Mutating a minibinder against a DUF4351 domain-containing protein

A phenylalanine stands out on the target's last helix, with four side chains of the starting binder gathered around it. The target is a DUF4351 domain-containing protein from Gammaproteobacteria, possibly just one domain of it, and the binder is a 94-residue helical minibinder. Every structure and binding outcome here is a computational prediction, and none comes from an assay.

Target sequence: MGYMAIYKRESFAKGIEQGIERGIEQGIERGIDKGRAATLRKQLQLKFRDLNADVLARLDNASETELELWTERILFADSVEAVFEG

Starting binder: SEEAIAADEANPEEAVRRWNRTLGRIRDLLLAWIALEKEEAAEAGGEGGEAKLRHMESVKNYWLAVVLRRVRSETRNPRVHRRLREVLAELRAA

The predicted pose of the binder on its target:
Amino acid sequence: MGYMAIYKRESFAKGIEQGIERGIEQGIERGIDKGRAATLRKQLQLKFRDLNADVLARLDNASETELELWTERILFADSVEAVFEG
Amino acid sequence: SEEAIAADEANPEEAVRRWNRTLGRIRDLLLAWIALEKEEAAEAGGEGGEAKLRHMESVKNYWLAVVLRRVRSETRNPRVHRRLREVLAELRAA
Repeated sequence: MGYMAIYKRESFAKGIEQGIERGIEQGIERGIDKGRAATLRKQLQLKFRDLNADVLARLDNASETELELWTERILFADSVEAVFEG
Repeated sequence: SEEAIAADEANPEEAVRRWNRTLGRIRDLLLAWIALEKEEAAEAGGEGGEAKLRHMESVKNYWLAVVLRRVRSETRNPRVHRRLREVLAELRAA
């Protein structure tokens, strides 16, 4: 890999990171909350497969604050319980 | 957090292995979710399908930002951050 190829890859990667940072505020404000329970359910099913009735009920009854917290947790959680309990 | 960074720096080779595994699992999960959303958008078609894709892009960008913030808060390891940027670029292009 030549010097110019390394330099271009690193500059491109920095641009991606900066663009994602700007997207945080825009994505949050543009109604990402709508359908968040449905999106989280799909992610839970993809990651952990079958969800029992208690989990589905928690999603249906979740507050905006709970959905926000669980959405951040699911990417790193090792179990359904870790998403809800921390 | 300063505690997470300190723990990460105490064993940087293990940190790289752990983070590569974690970031790989996140990439695979989000790619699977993106594929599912695209199938549903194609089935809906028309304006409904276009709205589904716009919603998917908003959710995707939010989750990429969550990953970026979490990695920054837990490690300064340059090999982990290089892997992070590779994963973020792949997911944005998807």

Binder helix 2 runs from that phenylalanine, target F76, and its neighbour L75 to target Q43 and K42. Helix 3 also covers L75 and extends over the target's early isoleucines and glutamates, where helix 4 joins it. Mutations always refer to the binder. Each variant is built on and compared with the parent, the best design so far.

Variant 1. L29F/L68E changes two leucines: L29 on helix 2 rests against target Q43, L46 and K47, and L68 on helix 3 against target E17 and E21. The variant keeps roughly its predicted affinity. F29 additionally reaches target L75, E68 finds no stable partner, and the binder shifts, losing packing from its W33 and L36. Gains and losses may cancel. The starting design remains the parent.

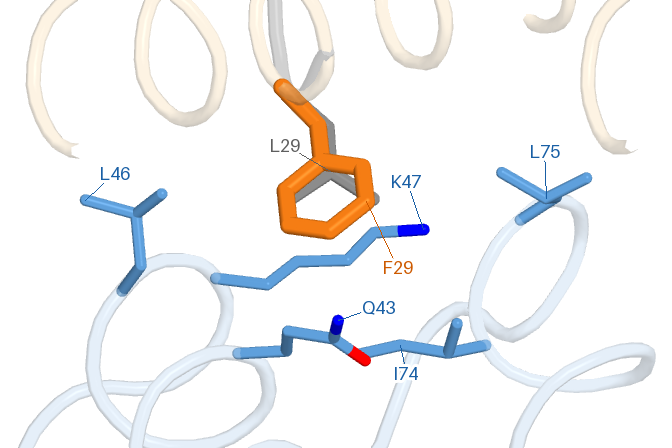
L29F near target Q43, L46, K47 and L75, with the old binder overlaid on the new pose, the old side chain gray, the new orange and target residues blue. Throughout, dashed lines are the polar contacts of just the one model drawn; the text goes by what most predictions agree on, which may be fewer bonds.

Variant 2. E37Y/L64Y replaces a helix 2 glutamate paired with target K42 and a helix 3 leucine touching target I20. Should both mutations be made, recognition of the target is expected to deteriorate. The binder cannot be placed reliably, so there are no new contacts to interpret. Removing the salt bridge is one possible cause. Neither mutation is kept.

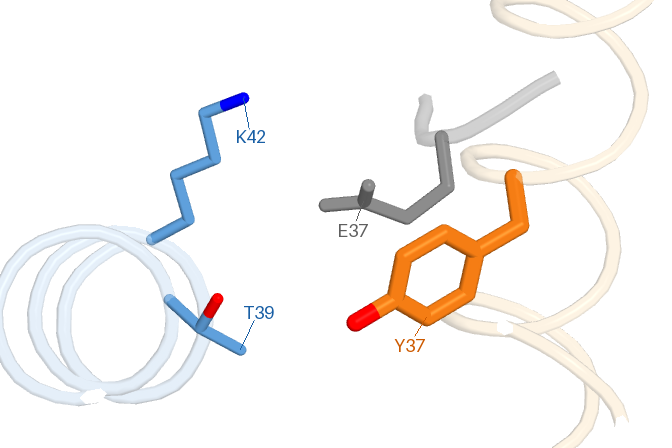
E37Y with target T39 and K42.

Variant 3. V59N/W63E alters helix 3, where V59 touches target I32, and W63 lies across target T39, Q43, T71 and L75 while hydrogen-bonding to the T71 backbone. Following these mutations, the complex shows greatly improved binding in the model. N59 hydrogen-bonds to target T39, and E63 to target Q43 while still touching T71 and L75. Smaller polar side chains seem to suit this partly polar patch, even though the binder loses contacts with target L46 and E72. The credit cannot be divided between the two mutations. This variant becomes the parent.

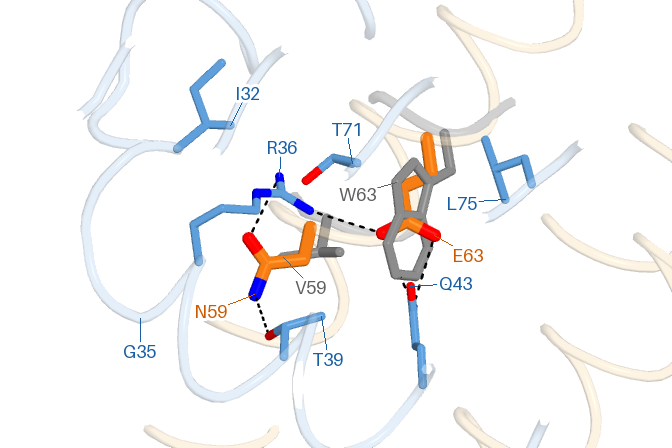
W63E and V59N among target I32, T39, Q43, T71 and L75.

Variant 4. T22W/R25Y puts two aromatics on helix 2, where T22 meets target F76 and R25 forms a salt bridge with target D78. My read of the prediction is a probable loss in affinity. W22 still meets only F76, and Y25 has no lasting contact, so a charge pair appears to be given up for little return. The parent stays.

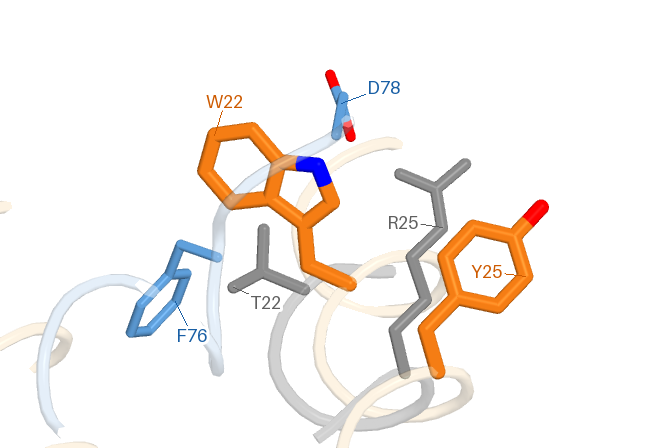
T22W and R25Y beside target F76 and D78.

Variant 5. E40V/R72Q neutralizes helix 2 E40, paired with target K42, and helix 3 R72, paired with target E17 and E21. For predicted binding, the change is about neutral. Neither replacement holds a contact with the target, which suggests that these salt bridges contribute little, as is common for charge pairs competing with water. The mutations are not carried forward.

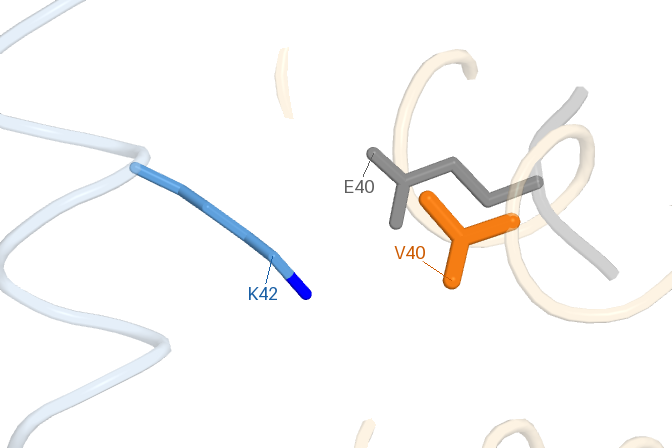
E40V with target K42.

Variant 6. L30V/Y62L shrinks helix 2 L30, which sits on target L75, and helix 3 Y62, which sits on target I28, I32 and T71. Computed affinity roughly matches the parent's. V30 only grazes L75 and L62 only grazes target R36, while binder R69 regains a salt bridge with target E72. Either the lost packing is dispensable or the bridge offsets it. The parent is retained.

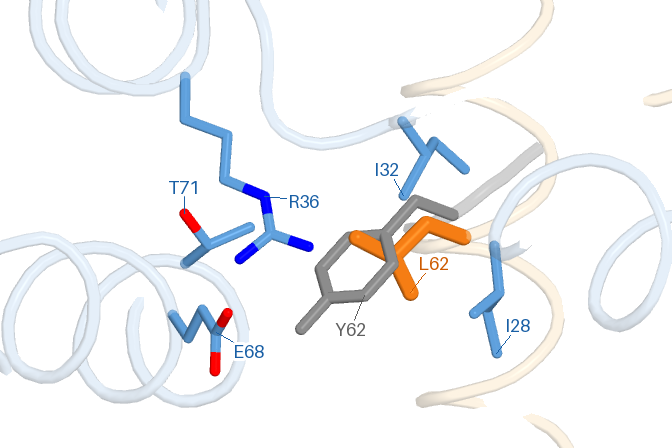
Y62L among target I28, I32, R36 and T71.

Variant 7. W33T/R69Y replaces a helix 2 tryptophan lying on target T39 and Q43 and a helix 3 arginine that just brushes target I24. The variant is predicted to keep about the same affinity. T33 hydrogen-bonds to target Q43, Y69 to target E21, and binder E37 to target T39. These polar contacts may make up for the missing indole ring. The parent does not change.

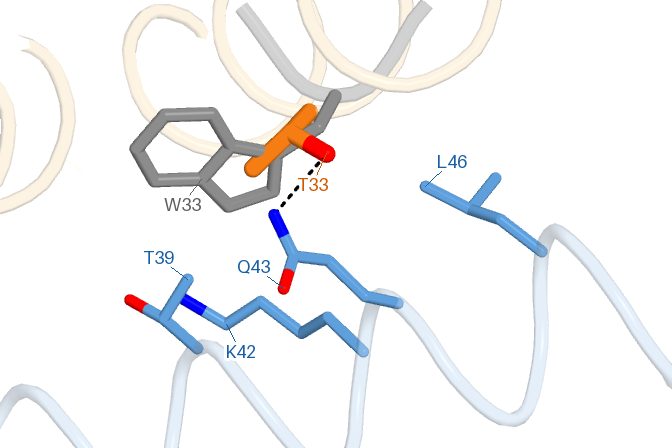
W33T facing target T39, K42, Q43 and L46.

Variant 8. E37K/Y62L reverses the charge of E37, a salt-bridge partner of target K42, and again removes the Y62 ring from target I28, I32 and T71. Should this pair be introduced, modelled recognition deteriorates sharply. K37 has no settled partner, and L62 scarcely reaches target R36. Because Y62L is tolerated in variant 6, suspicion falls on E37K, which would turn attraction to K42 into repulsion. The variant is dropped.

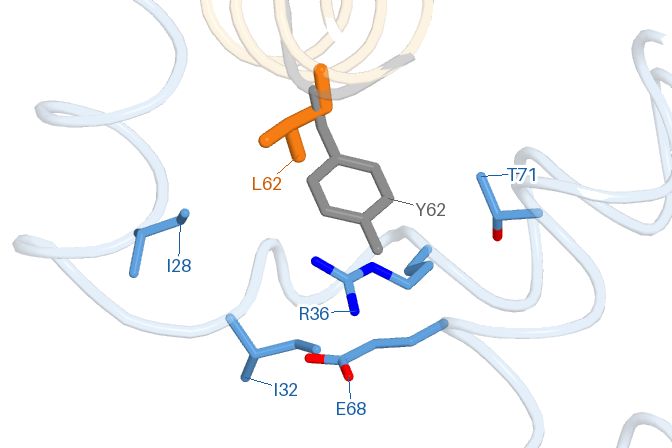
Y62L with target I28, I32, R36, E68 and T71.

Variant 9. I26V/E63Q trims helix 2 I26, against target L75 and F76, and removes the charge from E63, which hydrogen-bonds to target Q43 and touches T71 and L75. Following these mutations, the complex shows improved predicted binding. Both positions keep their contacts, and Q63 adds a hydrogen bond to the target T71 backbone. An amide can donate to a backbone carbonyl where a carboxylate cannot, a plausible explanation, though V26 may contribute too. Binder H55 takes over from N59 in bonding to target T39, and binder Y62 bonds to target E68. This is the new parent.

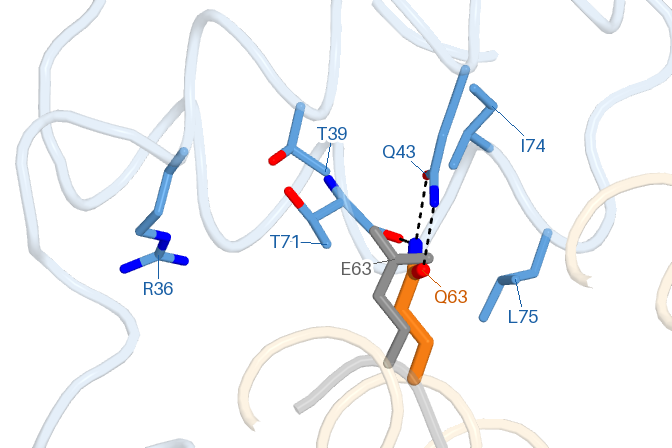
E63Q among target T39, Q43, T71 and L75.

Variant 10. L29E/N61S changes L29, against target Q43 and K47, and helix 3 N61, against target G23. I read the prediction as a probable large loss in affinity. E29 forms a salt bridge with K47 but leaves Q43, S61 merely skims target I24, and binder V26 and A32 come off target L75 and L46. The new charge pair may be a poor substitute for nonpolar packing. Neither mutation is kept.

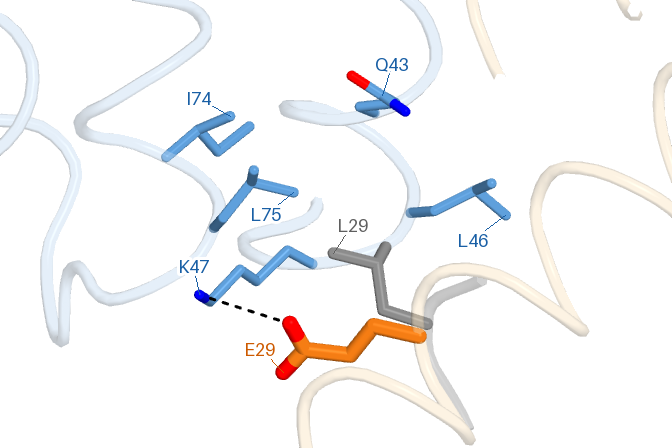
L29E beside target Q43, L46, K47 and L75.

Variant 11. A65F/V67W enlarges two helix 3 residues, A65 on target I24 and V67 on target F76. For modelled binding, the pair is detrimental. F65 spreads over target I24, E25 and I28, and W67 stays on F76, but binder H55 loses its bond to target T39 and binder E37 its packing against target K42. The bulk may unseat contacts farther along the interface. The parent stands.

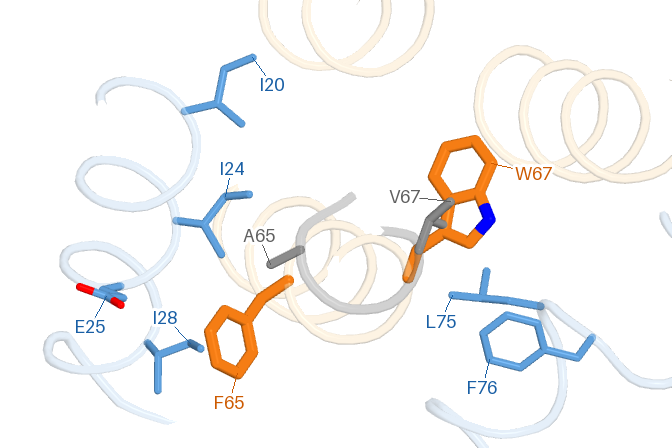
A65F and V67W with target I24, E25, I28 and F76.

Variant 12. A65F/V66R combines the same enlargement opposite target I24 with a change at neighbouring V66, which touches target E72 and L75. Computed affinity decreases relative to the parent. F65 meets target I20 and I24, while R66 pairs with E72 and leaves L75. Both variants containing A65F lose the bond from binder H55 to target T39, so the phenylalanine is suspect, though uncovering L75 may also cost. The variant is set aside.

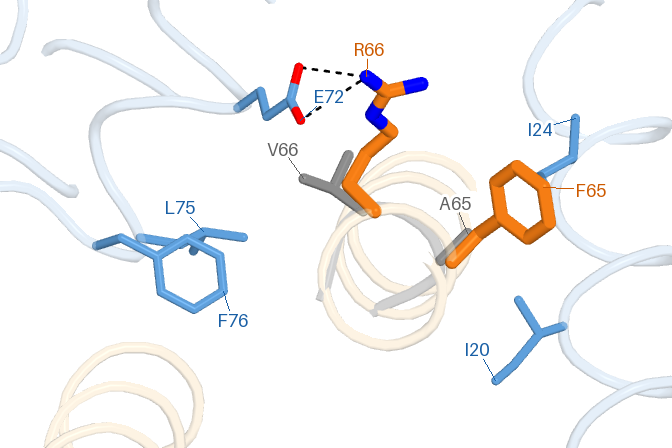
V66R and A65F with target I20, I24, E72 and L75.

Variant 13. L29T/R85V replaces the leucine against target Q43 and K47 and a helix 4 arginine in faint contact with target A13. The variant loses predicted affinity. V85 settles against target A13 and I16, but T29 retains only K47. As in variant 10, a polar residue at position 29 lets go of Q43, which may explain the decline. The parent is unchanged.

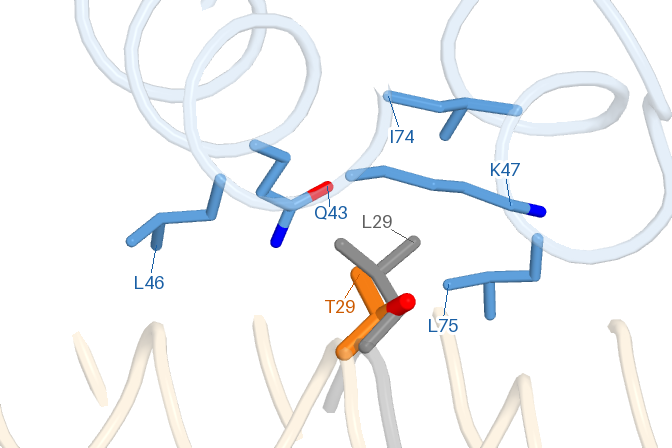
L29T near target Q43, L46 and K47.

Variant 14. E40Q/R70H alters E40, paired with target K42, and helix 3 R70, lying against target F76. Should both be made, recognition is expected to continue essentially unaltered. Q40 hydrogen-bonds to K42 and H70 still meets F76, so each seems an adequate stand-in. As in variant 5, the charge at position 40 looks optional. Neither is adopted.

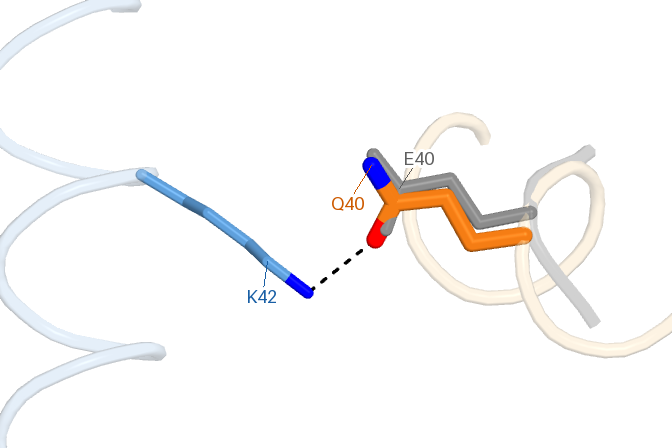
E40Q beside target K42.

Variant 15. V26F/Q63L enlarges V26, on target L75 and F76, and replaces the glutamine that hydrogen-bonds to target Q43 and the T71 backbone. Following these mutations, the modelled complex shows severely impaired binding. F26 and L63 each touch only L75, while binder L29 and L30 come away from target Q43 and L75, respectively. Leucine's inability to form the two hydrogen bonds probably matters, and the ring may crowd its neighbours. The variant is discarded.

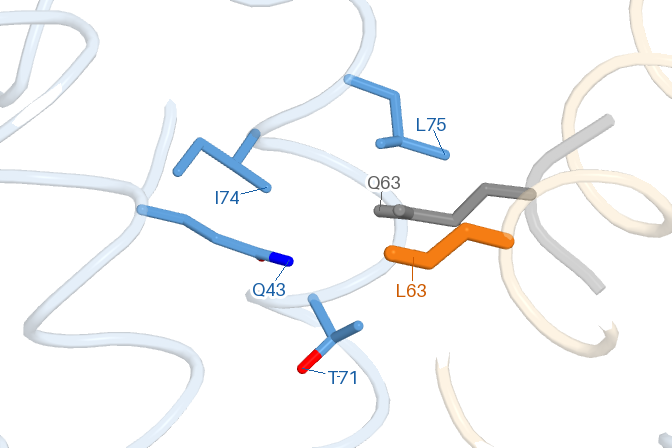
Q63L among target Q43, T71, I74 and L75.

Variant 16. H55N/V67L changes helix 3 at H55, which hydrogen-bonds to target D33, T39 and the G35 backbone, and at V67, which touches target F76. My read is probably no real difference in predicted affinity. N55 simply rests against D33, L67 stays on F76, and binder N59 returns to target T39. The histidine's hydrogen bonds seem replaceable, so losing one is unlikely to explain variants 11 and 12 by itself. The parent stays.

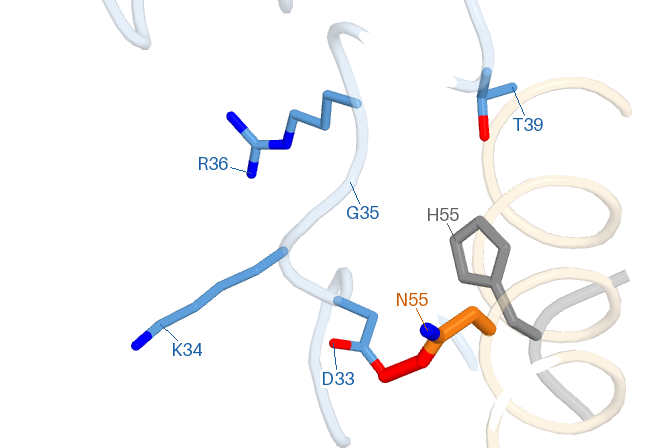
H55N near target D33, G35 and T39.

Variant 17. S58R/N59I changes two helix 3 residues with only glancing contacts, S58 near target G27 and R30, and N59 near target T39, Q43 and T71. For computed binding, the pair is effectively neutral. R58 forms a salt bridge with target E29 and I59 lies against target R36 and T39, while binder R92 loses its bond to the target G19 backbone. The added contacts bring no evident benefit, and the parent is kept.

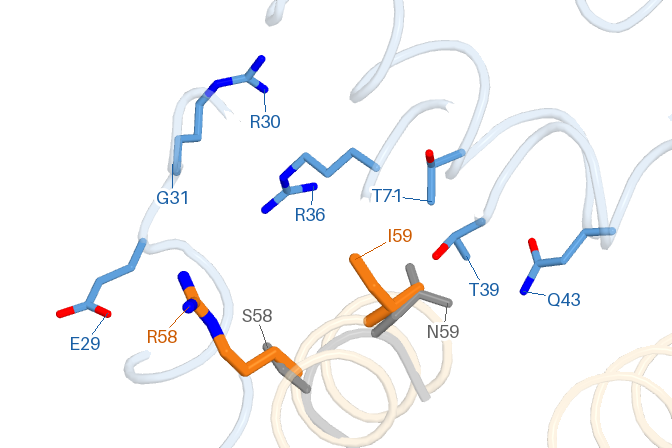
N59I and S58R with target E29, R36 and T39.

Variant 18. Q63V/R92W removes the amide bonded to target Q43 and T71, along with a helix 4 arginine that bonds to the target G19 backbone and touches I20. Predicted affinity falls relative to the parent. V63 reaches only target L75, and W92 lies on target I16 and I20. Both positions are left with nonpolar contact in place of hydrogen bonds, so either could be responsible. Neither is carried forward.

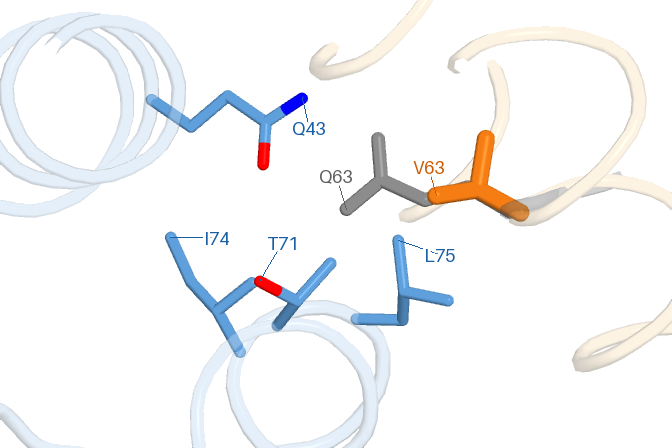
Q63V with target Q43, T71, I74 and L75.

Variant 19. S58E/Y62F adds a charge at S58, loosely near target G27 and R30, and removes the hydroxyl from Y62, which hydrogen-bonds to target E68 and E72. Modelled affinity is about level with the parent's. E58 makes no persistent contact, while F62 lies against target E68, T71 and E72. The hydroxyl appears unnecessary, consistent with the tolerance of leucine in variant 6. The parent holds.

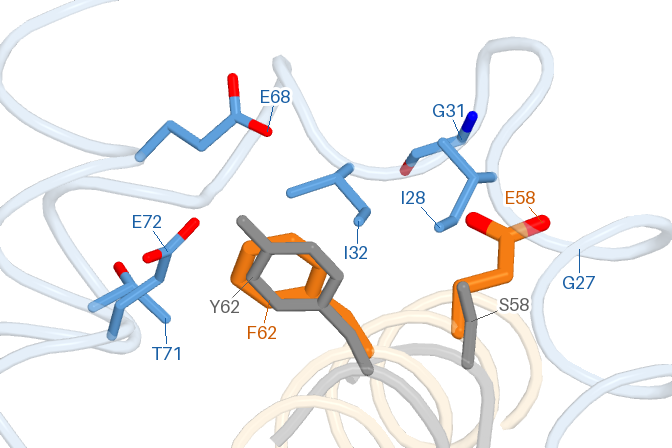
Y62F and S58E with target G27, E68, T71 and E72.

The best design overall is variant 9, which carries I26V/V59N/W63Q relative to the start. It is predicted to bind far better than the starting binder, and its interface is modelled with confidence.

Final binder: SEEAIAADEANPEEAVRRWNRTLGRVRDLLLAWIALEKEEAAEAGGEGGEAKLRHMESNKNYQLAVVLRRVRSETRNPRVHRRLREVLAELRAA

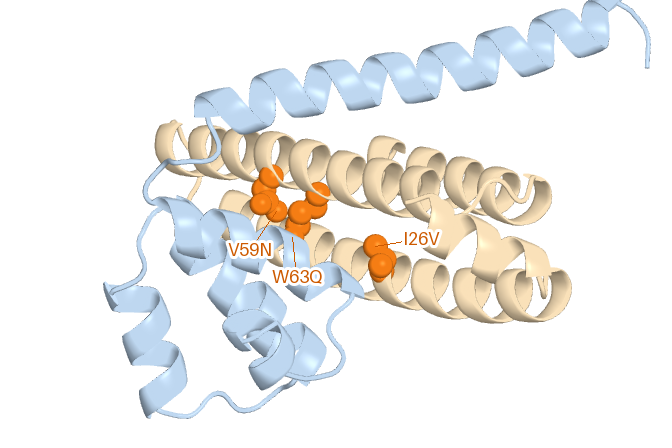
The final complex, with the target pale blue, the binder pale orange and side chains that differ from the start as orange spheres.

The predictions favor a binder that covers target L75 and F76 while satisfying the polar groups beside them. Mutations come in pairs throughout, so preferences at single positions are inferences. The strongest case is binder position 63, where glutamine links target Q43 to the T71 backbone and still touches L75. Position 29 appears to need a sizeable nonpolar side chain, leucine or phenylalanine, against target Q43 and K47. Position 37 favors glutamate opposite target K42. Compact side chains serve at binder T22, V26, V66 and V67 around target L75 and F76, and at A65 against target I24. Binder R25 and R92 are probably worth keeping for their polar contacts.

The predictions leave more freedom at binder positions 30, 33, 40, 55, 58, 59, 62, 68, 69, 70 and 72, at least for the replacements tried. They disfavor variants with an aliphatic residue at 63, a polar one at 29, lysine or tyrosine at 37, arginine at 66, or aromatic bulk at 22, 26, 65 or 67. An extra salt bridge or a broader patch of contact is not enough on its own to raise predicted affinity.